# Side-chain changes in a minibinder against homeobox protein HD-8

The target is homeobox protein HD-8 from Nosematidae, and the sequence used may represent a single domain.

Target sequence: MDEKEYDTVIGLLKLKSMNKSQTPHVKSKKTLKQKRILERVFQITSYPSSITQQDISIILNIPQRSVQIWFQNARHKLKNRTNKDELLDDNNEIPPSVLFKLVNDNKI

Starting 88-residue minibinder: SMRELKRSLAFIQKSPFSQDVMDLNSEAVDNIMILVFDPKDKEALKGLKAATQRFKEMVKANPNDEALFKLYMLVKYLEEAFTKRMNQ

A model of the two together, with the target as the first chain:
């Protein structure tokens, strides 16, 4: 799939998330697969953009605030174990194609 | 172009759709998500084609609904892409 196709999928997923008939998102513990995908994103950037965090939220079906908190906690863990300079503050906007590939690589 | 695509997506996301349209989009997306991870899934493609045809019928019944037309074109775009991959 190309970038246009992935962007279209994300856009239609966002519209689906607005549907009143959709099964409500239930706050739940992150699965092992979701955690692995978030860790792979963290290896690309410690500071994903707000757009990237929204895309992660939609693709993984996790509340965006929970994604935000997860990255805050991951940054704190890294600072406590290593030098702050290991935080990656570039590549902040990750294309949807890369996010979908991370999900596919961790097959559900 | 990518800019025109993003503009169309933003437009539909702000548009008030009927419950029937929202439900049809959800049905289409459920099949699309199967095809994203398994592009050879014949049942998912059949479901996406059926949803696409229903969108076409709604557009014909509501020819002045610009948002509905754009949504249909986006769904059709993905259906055609997955049909092409099924036939490869």
């Amino acid at each position: 799939m190309d970038e246009k196709e992935y962007d279209t999928v994300i856009g239609l997923l966002k519209l689906k998330s607005m549907n009143k008939s959709q099964t409500p998102h239930v706050k739940s513990k992150k699965t092992l697969k979701q955690k692995r995908i978030l860790e792979r994103v963290f290896q690309i950037t410690s500071y994903p953009s707000s757009i990237t965090q929204q895309d992660i939220s939609i693709i993984l079906n996790i509340p965006q605030r929970s994604v935000q908190i997860w990255f805050q906690n991951a940054r704190h863990k890294l600072k406590n174990r290593t030098n702050k300079d290991e935080l990656l503050d570039d590549n902040n906007e990750i294309p949807p194609s890369v996010l979908f590939k991370l999900v596919n690589d961790n097959k559900i | 172009s990518m800019r025109e695509l993003k503009r169309s997506l933003a437009f539909i996301q702000k548009s008030p759709f009927s419950q029937d349209v929202m439900d049809l989009n959800s049905e289409a997306v459920d099949n699309i998500m199967i095809l994203v991870f398994d592009p050879k899934d014949k049942e998912a493609l059949k479901g996406l084609k059926a949803a696409t045809q229903r969108f076409k019928e709604m557009v014909k019944a509501n020819p002045n609904d610009e948002a509905l037309f754009k949504l249909y074109m986006l769904v059709k775009y993905l259906e055609e892409a997955f049909t092409k991959r099924m036939n490869q």

The site centres on the target's N-terminal helix, where Val9, Leu12, Leu13 and Leu15 form a hydrophobic surface bordered by Lys4, Glu5, Thr8 and Lys16. It extends to target Asn19 and Ser21 in the following loop, and to Phe100 and Asn104 near the C-terminus. The binder meets it with helices 1, 2 and 4.

All structures and binding effects described here are computed, and none has been measured experimentally. Each design makes changes to the baseline, the best binder so far, and replaces it only if it ranks better.

1. Leu71Lys/Leu74Tyr leaves predicted binding essentially unchanged. On binder helix 4, Lys71 still rests against target Leu15, and Tyr74 against target Thr8. Lysine's long carbon chain and tyrosine's ring can probably stand in for the leucines here.

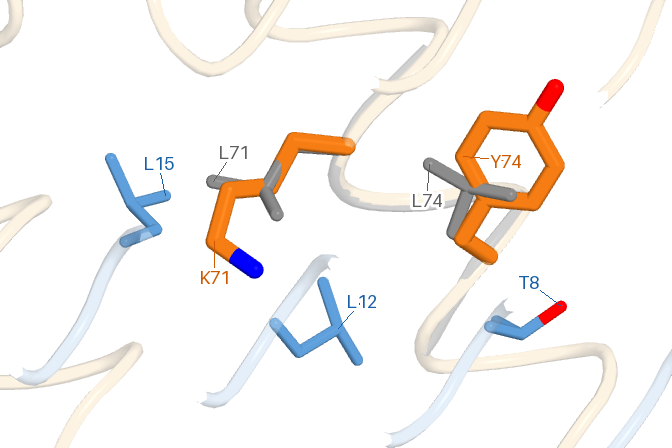
Leu71Lys/Leu74Tyr beside target Thr8, Leu12 and Leu15, with old side chains gray, new ones orange and target residues blue. Here and below, any dashes link polar atoms that lie close in one sampled model; the discussion ignores those that don't recur across predictions.

2. Leu9Ile/Gln19Ala ranks about level with the baseline. On helix 1, binder residue 9 trades target Thr8 and Gly11 for Asp7. On helix 2, alanine cannot make glutamine's hydrogen bonds to target Asn19 and Ser21, so these bonds appear dispensable in this setting.

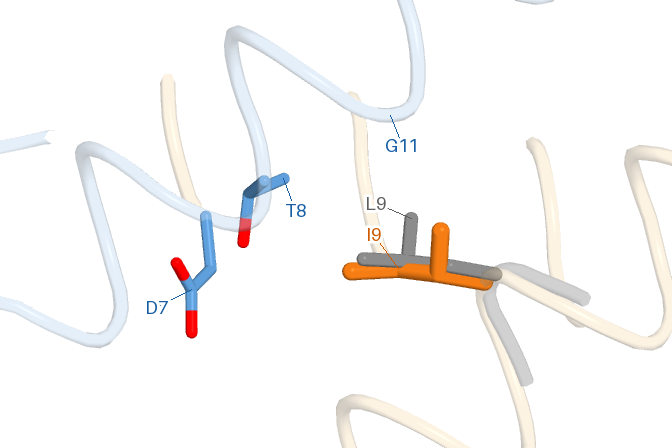
Leu9Ile with target Asp7, Thr8 and Gly11.

3. With Ile12Leu/Arg85Lys, predicted binding is about the same. Binder residue 12, on helix 1, only grazes the target in either form. On helix 4, Lys85 keeps arginine's positive charge, its salt bridge to target Glu5 and its contact with target Met1.

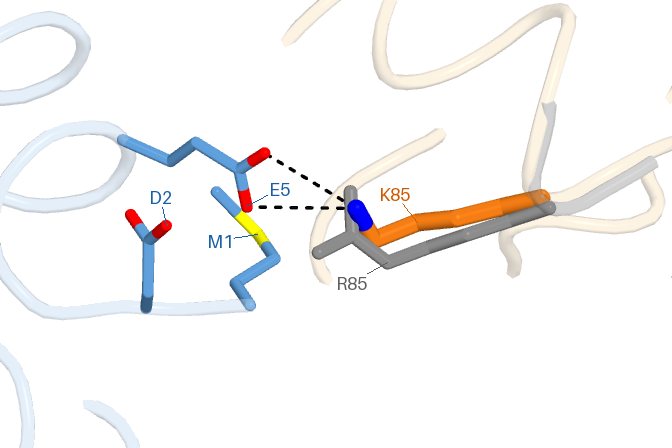
Arg85Lys with target Met1, Asp2 and Glu5.

4. Val75Thr/Arg85Glu has no clear effect on predicted binding. Binder residue 75, on helix 4, stays marginally in touch with target Leu12. Reversing the charge at binder position 85 removes the salt bridge to target Glu5, which apparently contributes little.

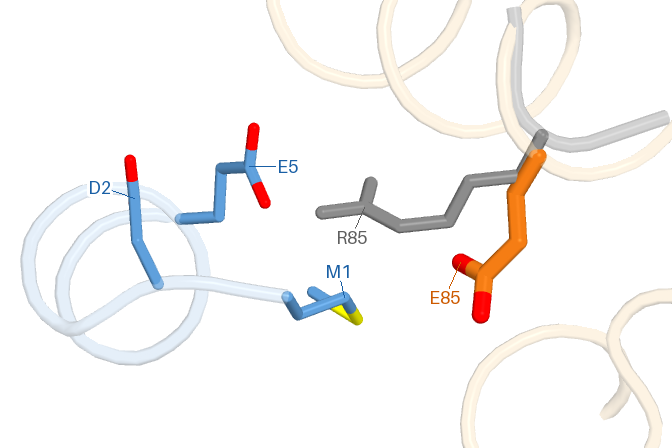
Arg85Glu with target Met1, Asp2 and Glu5.

5. Leu5Asn/Gln13Leu/Glu66Lys improves predicted binding and becomes the baseline. On helix 1, Asn5 keeps the contact with target Lys4 and adds a hydrogen bond to target Thr8. Binder residue 13 gives up target Met18 and a hydrogen bond to the target's Gly11 backbone, and now lies against target Lys14 and Leu15. Binder Lys66 makes no lasting contact. The new hydrogen bond or the nonpolar packing may help, but neither is tested alone.

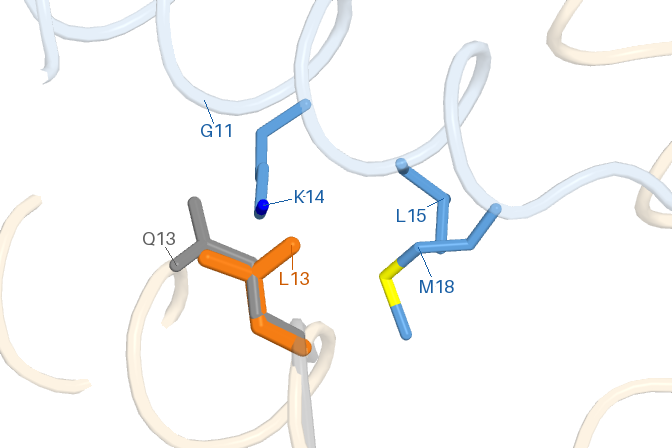
Gln13Leu with target Gly11, Lys14, Leu15 and Met18.

6. Lys6Arg/Ile12Val/Asn62His ranks worse. On helix 1, Arg6 gains a salt bridge to target Asp7, while the smaller Val12 loses only a faint touch on target Leu12. Binder loop residue 62 has no stable target partner before or after. These contacts do not readily explain the decline.

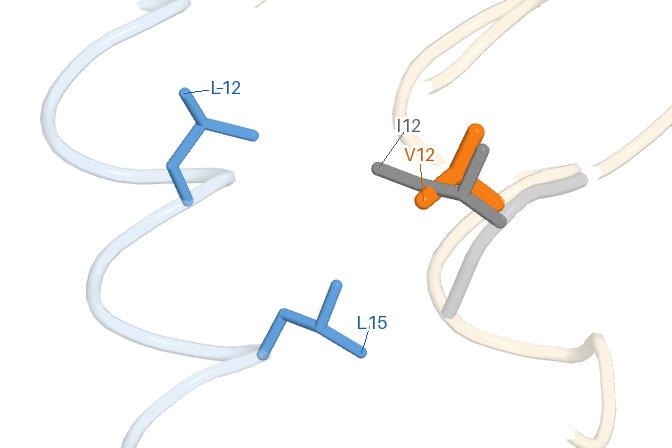
Ile12Val with target Leu12 and Leu15.

7. Phe37Tyr/Tyr77Lys/Phe82Tyr is predicted to diminish binding. On helix 2, Tyr37 keeps target Val103 and Asn104 but loses Phe100. On helix 4, Lys77 drops tyrosine's contacts with target Lys4, Glu5 and Thr8, while Tyr82 stays on target Met1. The lost packing could matter, though the cost cannot be assigned to one change.

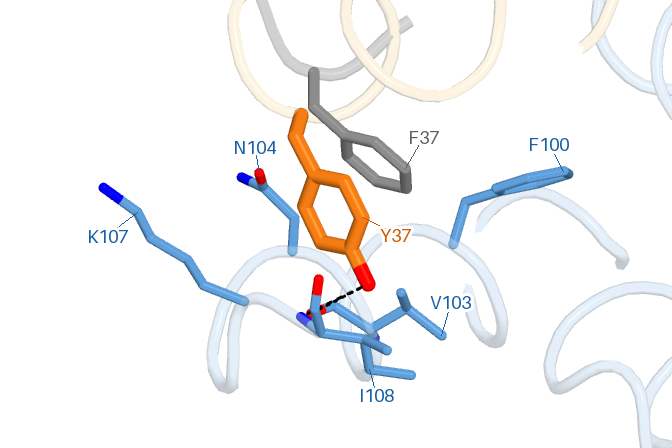
Phe37Tyr with target Phe100, Val103 and Asn104.

8. For Phe37Trp/Leu74Ile, predicted binding holds roughly steady. The larger ring of binder Trp37 covers the same target residues as before: Phe100, Val103 and Asn104. Binder residue 74 moves from target Thr8 to Leu12, a reasonable partner for isoleucine.

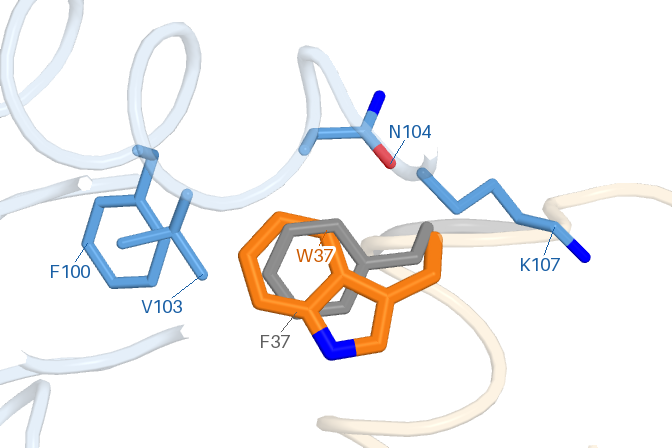
Phe37Trp with target Phe100, Val103 and Asn104.

9. Val36Met/Phe37Trp/Tyr77Glu reduces predicted binding. On helix 2, the longer Met36 additionally reaches target Tyr6, but Trp37 retains only target Asn104. Binder Glu77 exchanges aromatic packing for a salt bridge to target Lys4. Since tryptophan is tolerated in design 8, crowding by the neighbouring methionine or the new charge may be responsible.

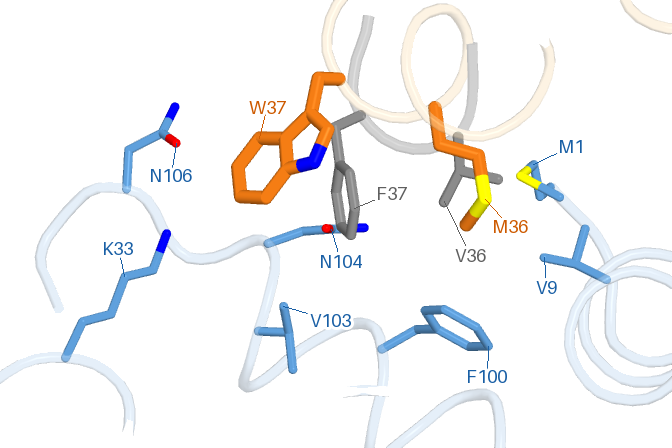
Val36Met/Phe37Trp with target Met1, Val9, Phe100 and Asn104.

10. Met2Asp/Met33Glu ranks below the baseline. On helix 1, the short Asp2 largely loses methionine's contacts with target Glu3 and Lys4. On helix 2, Glu33 keeps target Leu13 and forms a salt bridge with target Lys16, but leaves target Phe100. Placing a carboxylate on this hydrophobic patch may cost more than the bridge returns.

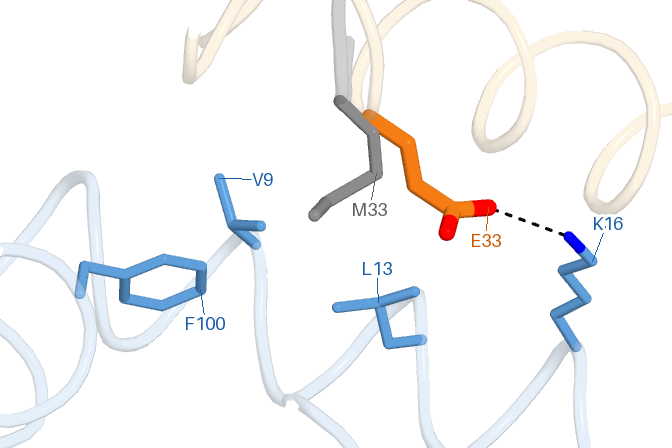
Met33Glu with target Val9, Leu13, Lys16 and Phe100.

11. Leu71Tyr/Tyr77Asp/Phe82Met leaves predicted binding much as it was. Binder Tyr71 spans target Leu12 as well as Leu15, and binder Met82 keeps target Met1. The short Asp77 no longer holds onto the target, so either tyrosine's packing there is expendable or gains elsewhere offset its loss.

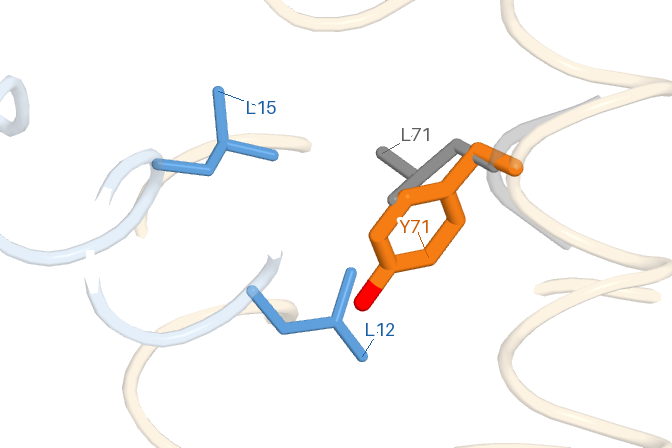
Leu71Tyr with target Leu12 and Leu15.

12. Ser18Lys/Phe37Arg is predicted to boost binding, and both changes join the baseline. Binder loop residue 18 has no lasting target contact in either form. Binder Arg37 merely brushes target Asn104, where phenylalanine lay against target Phe100, Val103 and Asn104. The contacts do not explain the gain, but they suggest this ring is not required.

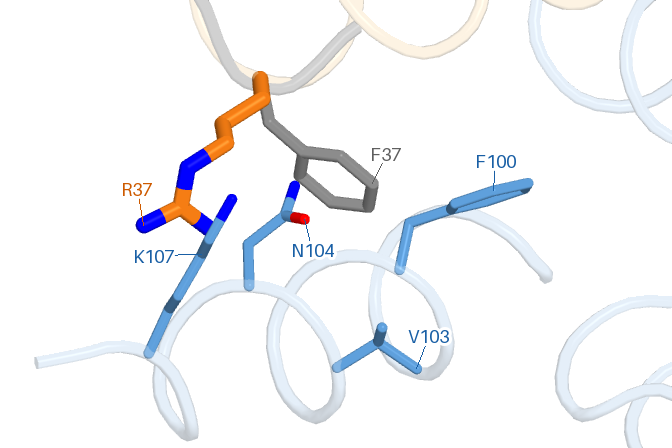
Phe37Arg with target Phe100, Val103 and Asn104.

13. With Asn5Phe/Val36Gly/Arg37Tyr, predicted binding is sharply reduced. Binder residue 5 loses target Lys4 and its hydrogen bond to target Thr8, and neither new ring finds a stable partner. Binder Gly36 gives up valine's packing against target Met1, Val9 and Phe100. Glycine may leave a gap and loosen helix 2, although any of the changes could contribute.

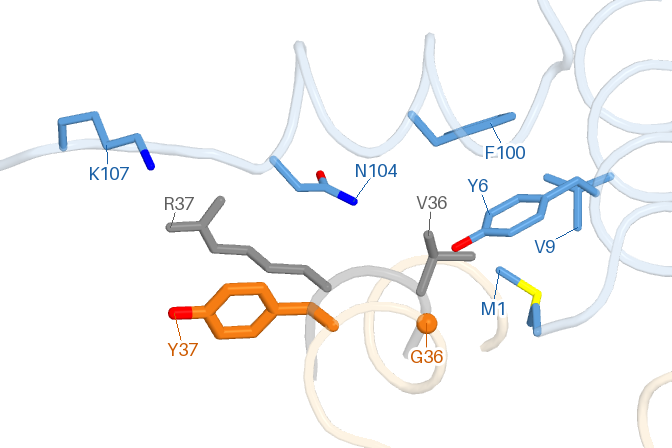
Val36Gly/Arg37Tyr with target Met1, Val9, Phe100 and Asn104.

14. Tyr77Gly/Arg85Gln ranks better and is carried forward as the baseline. Binder residue 77 releases target Lys4, Glu5 and Thr8, residue 85 loses its salt bridge to target Glu5, and the binder settles into a different position. On helix 1, Met2 and Asn5 leave target Lys4, while Ser8 gains a backbone hydrogen bond to target Asp7 and Leu9 meets target Lys14 and Gln54. Trimming helix 4 may permit this rearrangement, but the two changes are not tested separately.

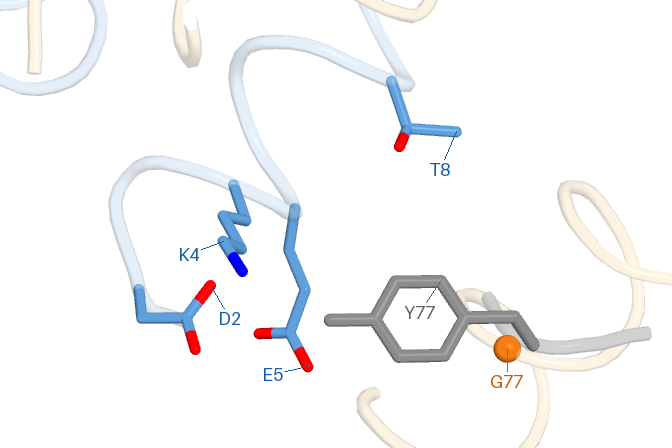
Tyr77Gly with target Lys4, Glu5 and Thr8.

15. Gln19Ser/Asn25Tyr ranks far worse. On helix 2, Ser19 loses the hydrogen bond to target Asn19. Binder Tyr25 keeps asparagine's bond to the target's Leu12 backbone and adds packing and a bond to the target's Lys16 backbone. However, binder Ser8 and Leu9 lose the contacts just described. As shortening binder Gln19 is tolerated in design 2, the bulky tyrosine is the likelier cause, perhaps by unseating helix 1.

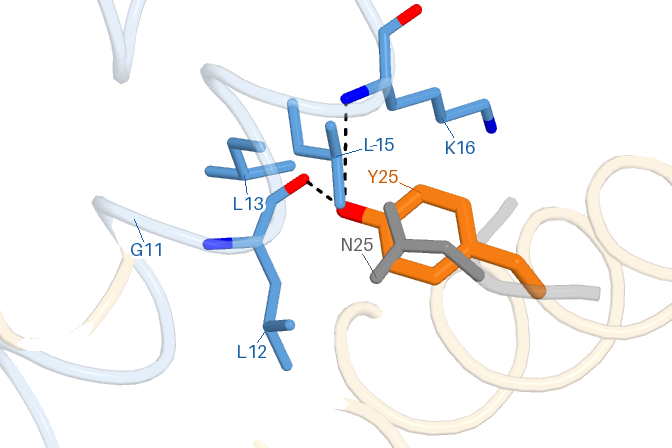
Asn25Tyr with target Leu12, Leu15 and Lys16.

16. Asn5Leu/Arg37Phe is predicted to diminish binding greatly. Both changes restore starting residues and their contacts: binder Leu5 with target Lys4, and binder Phe37 with target Phe100, Val103 and Asn104. Arginine's close approach to the similarly charged target Lys33 also disappears. Yet the binder moves again, and its Ser8 and Leu9 lose their newer contacts. The restored packing may draw it into a less favorable position.

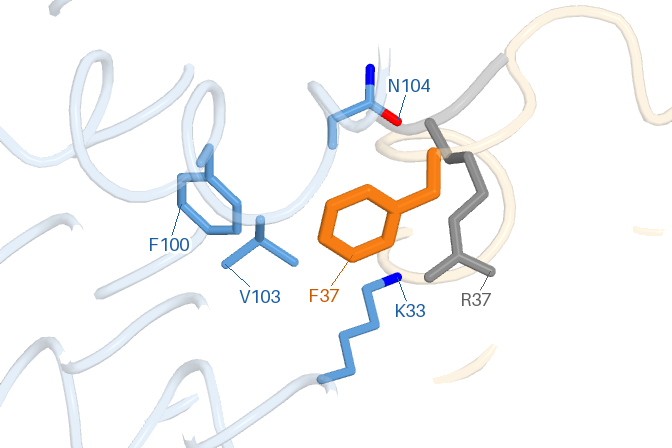
Arg37Phe with target Lys33, Phe100, Val103 and Asn104.

17. For Leu13Ile/Met33Asn/Val75Pro, predicted binding is reduced. Binder Ile13 adds target Met18 and binder Pro75 meets target Leu12, but binder Asn33 loses target Phe100. Binder Leu9 also leaves target Gln54 and Ile58, and binder Asn25 loses its hydrogen bond to the target backbone. A polar residue on the hydrophobic patch, or proline distorting helix 4, could account for the result.

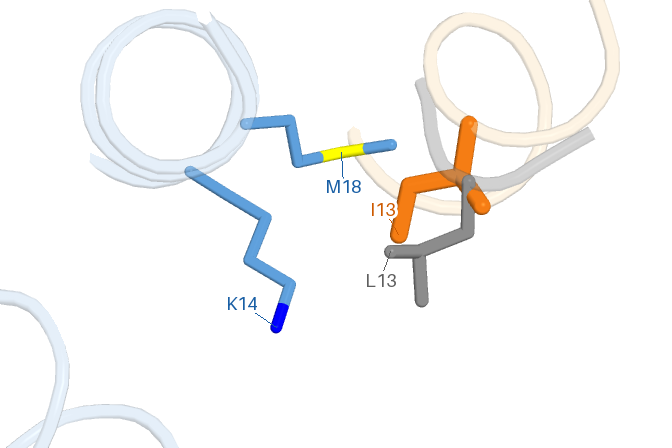
Leu13Ile with target Lys14 and Met18.

Design 14 is the best overall, ranking far better than the start with a confidently predicted interface. It carries Leu5Asn/Gln13Leu/Ser18Lys/Phe37Arg/Glu66Lys/Tyr77Gly/Arg85Gln.

Final sequence: SMRENKRSLAFILKSPFKQDVMDLNSEAVDNIMILVRDPKDKEALKGLKAATQRFKEMVKANPNDKALFKLYMLVKGLEEAFTKQMNQ

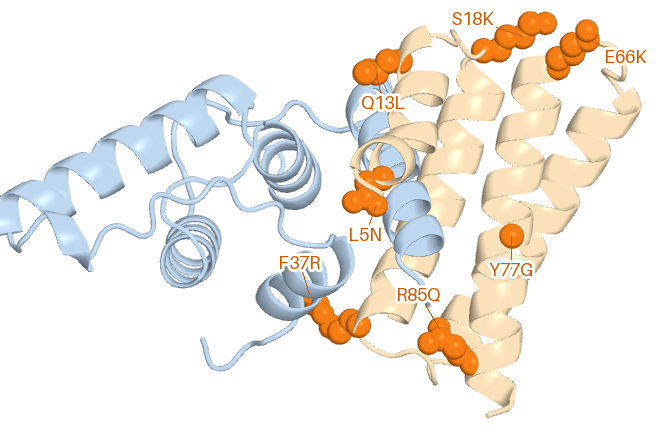
The final complex, with the target pale blue, the binder pale orange and side chains that differ from the start as orange spheres.

Against this target, the predictions favor a nonpolar face on binder helix 2, with Met22, Val29, Ile32, Met33 and Val36 covering target Val9, Leu12, Leu13, Leu15 and Phe100. Compact polar residues border it: binder Asn25 bonds to the target backbone, Asp23 and Ser26 to target Asn19, and Asp30 pairs with target Lys16. Many of these positions are never varied, so their roles rest on modelled contacts alone.

On helix 1, the favored arrangement has a small hydrogen-bonding residue at position 8 and aliphatic side chains at 9, 12 and 13. Helix 4 keeps nonpolar contacts at 71, 74, 78 and 82, and does best with glycine at 77 paired with glutamine at 85. Binder Arg37 is favored in the combinations tried. The predictions argue against bulk at binder position 25, polar residues at 33, glycine at 36 and proline at 75, although each appears only alongside other changes. An extra salt bridge or a larger ring does not reliably improve predicted binding, so each change should be judged by how the whole interface responds.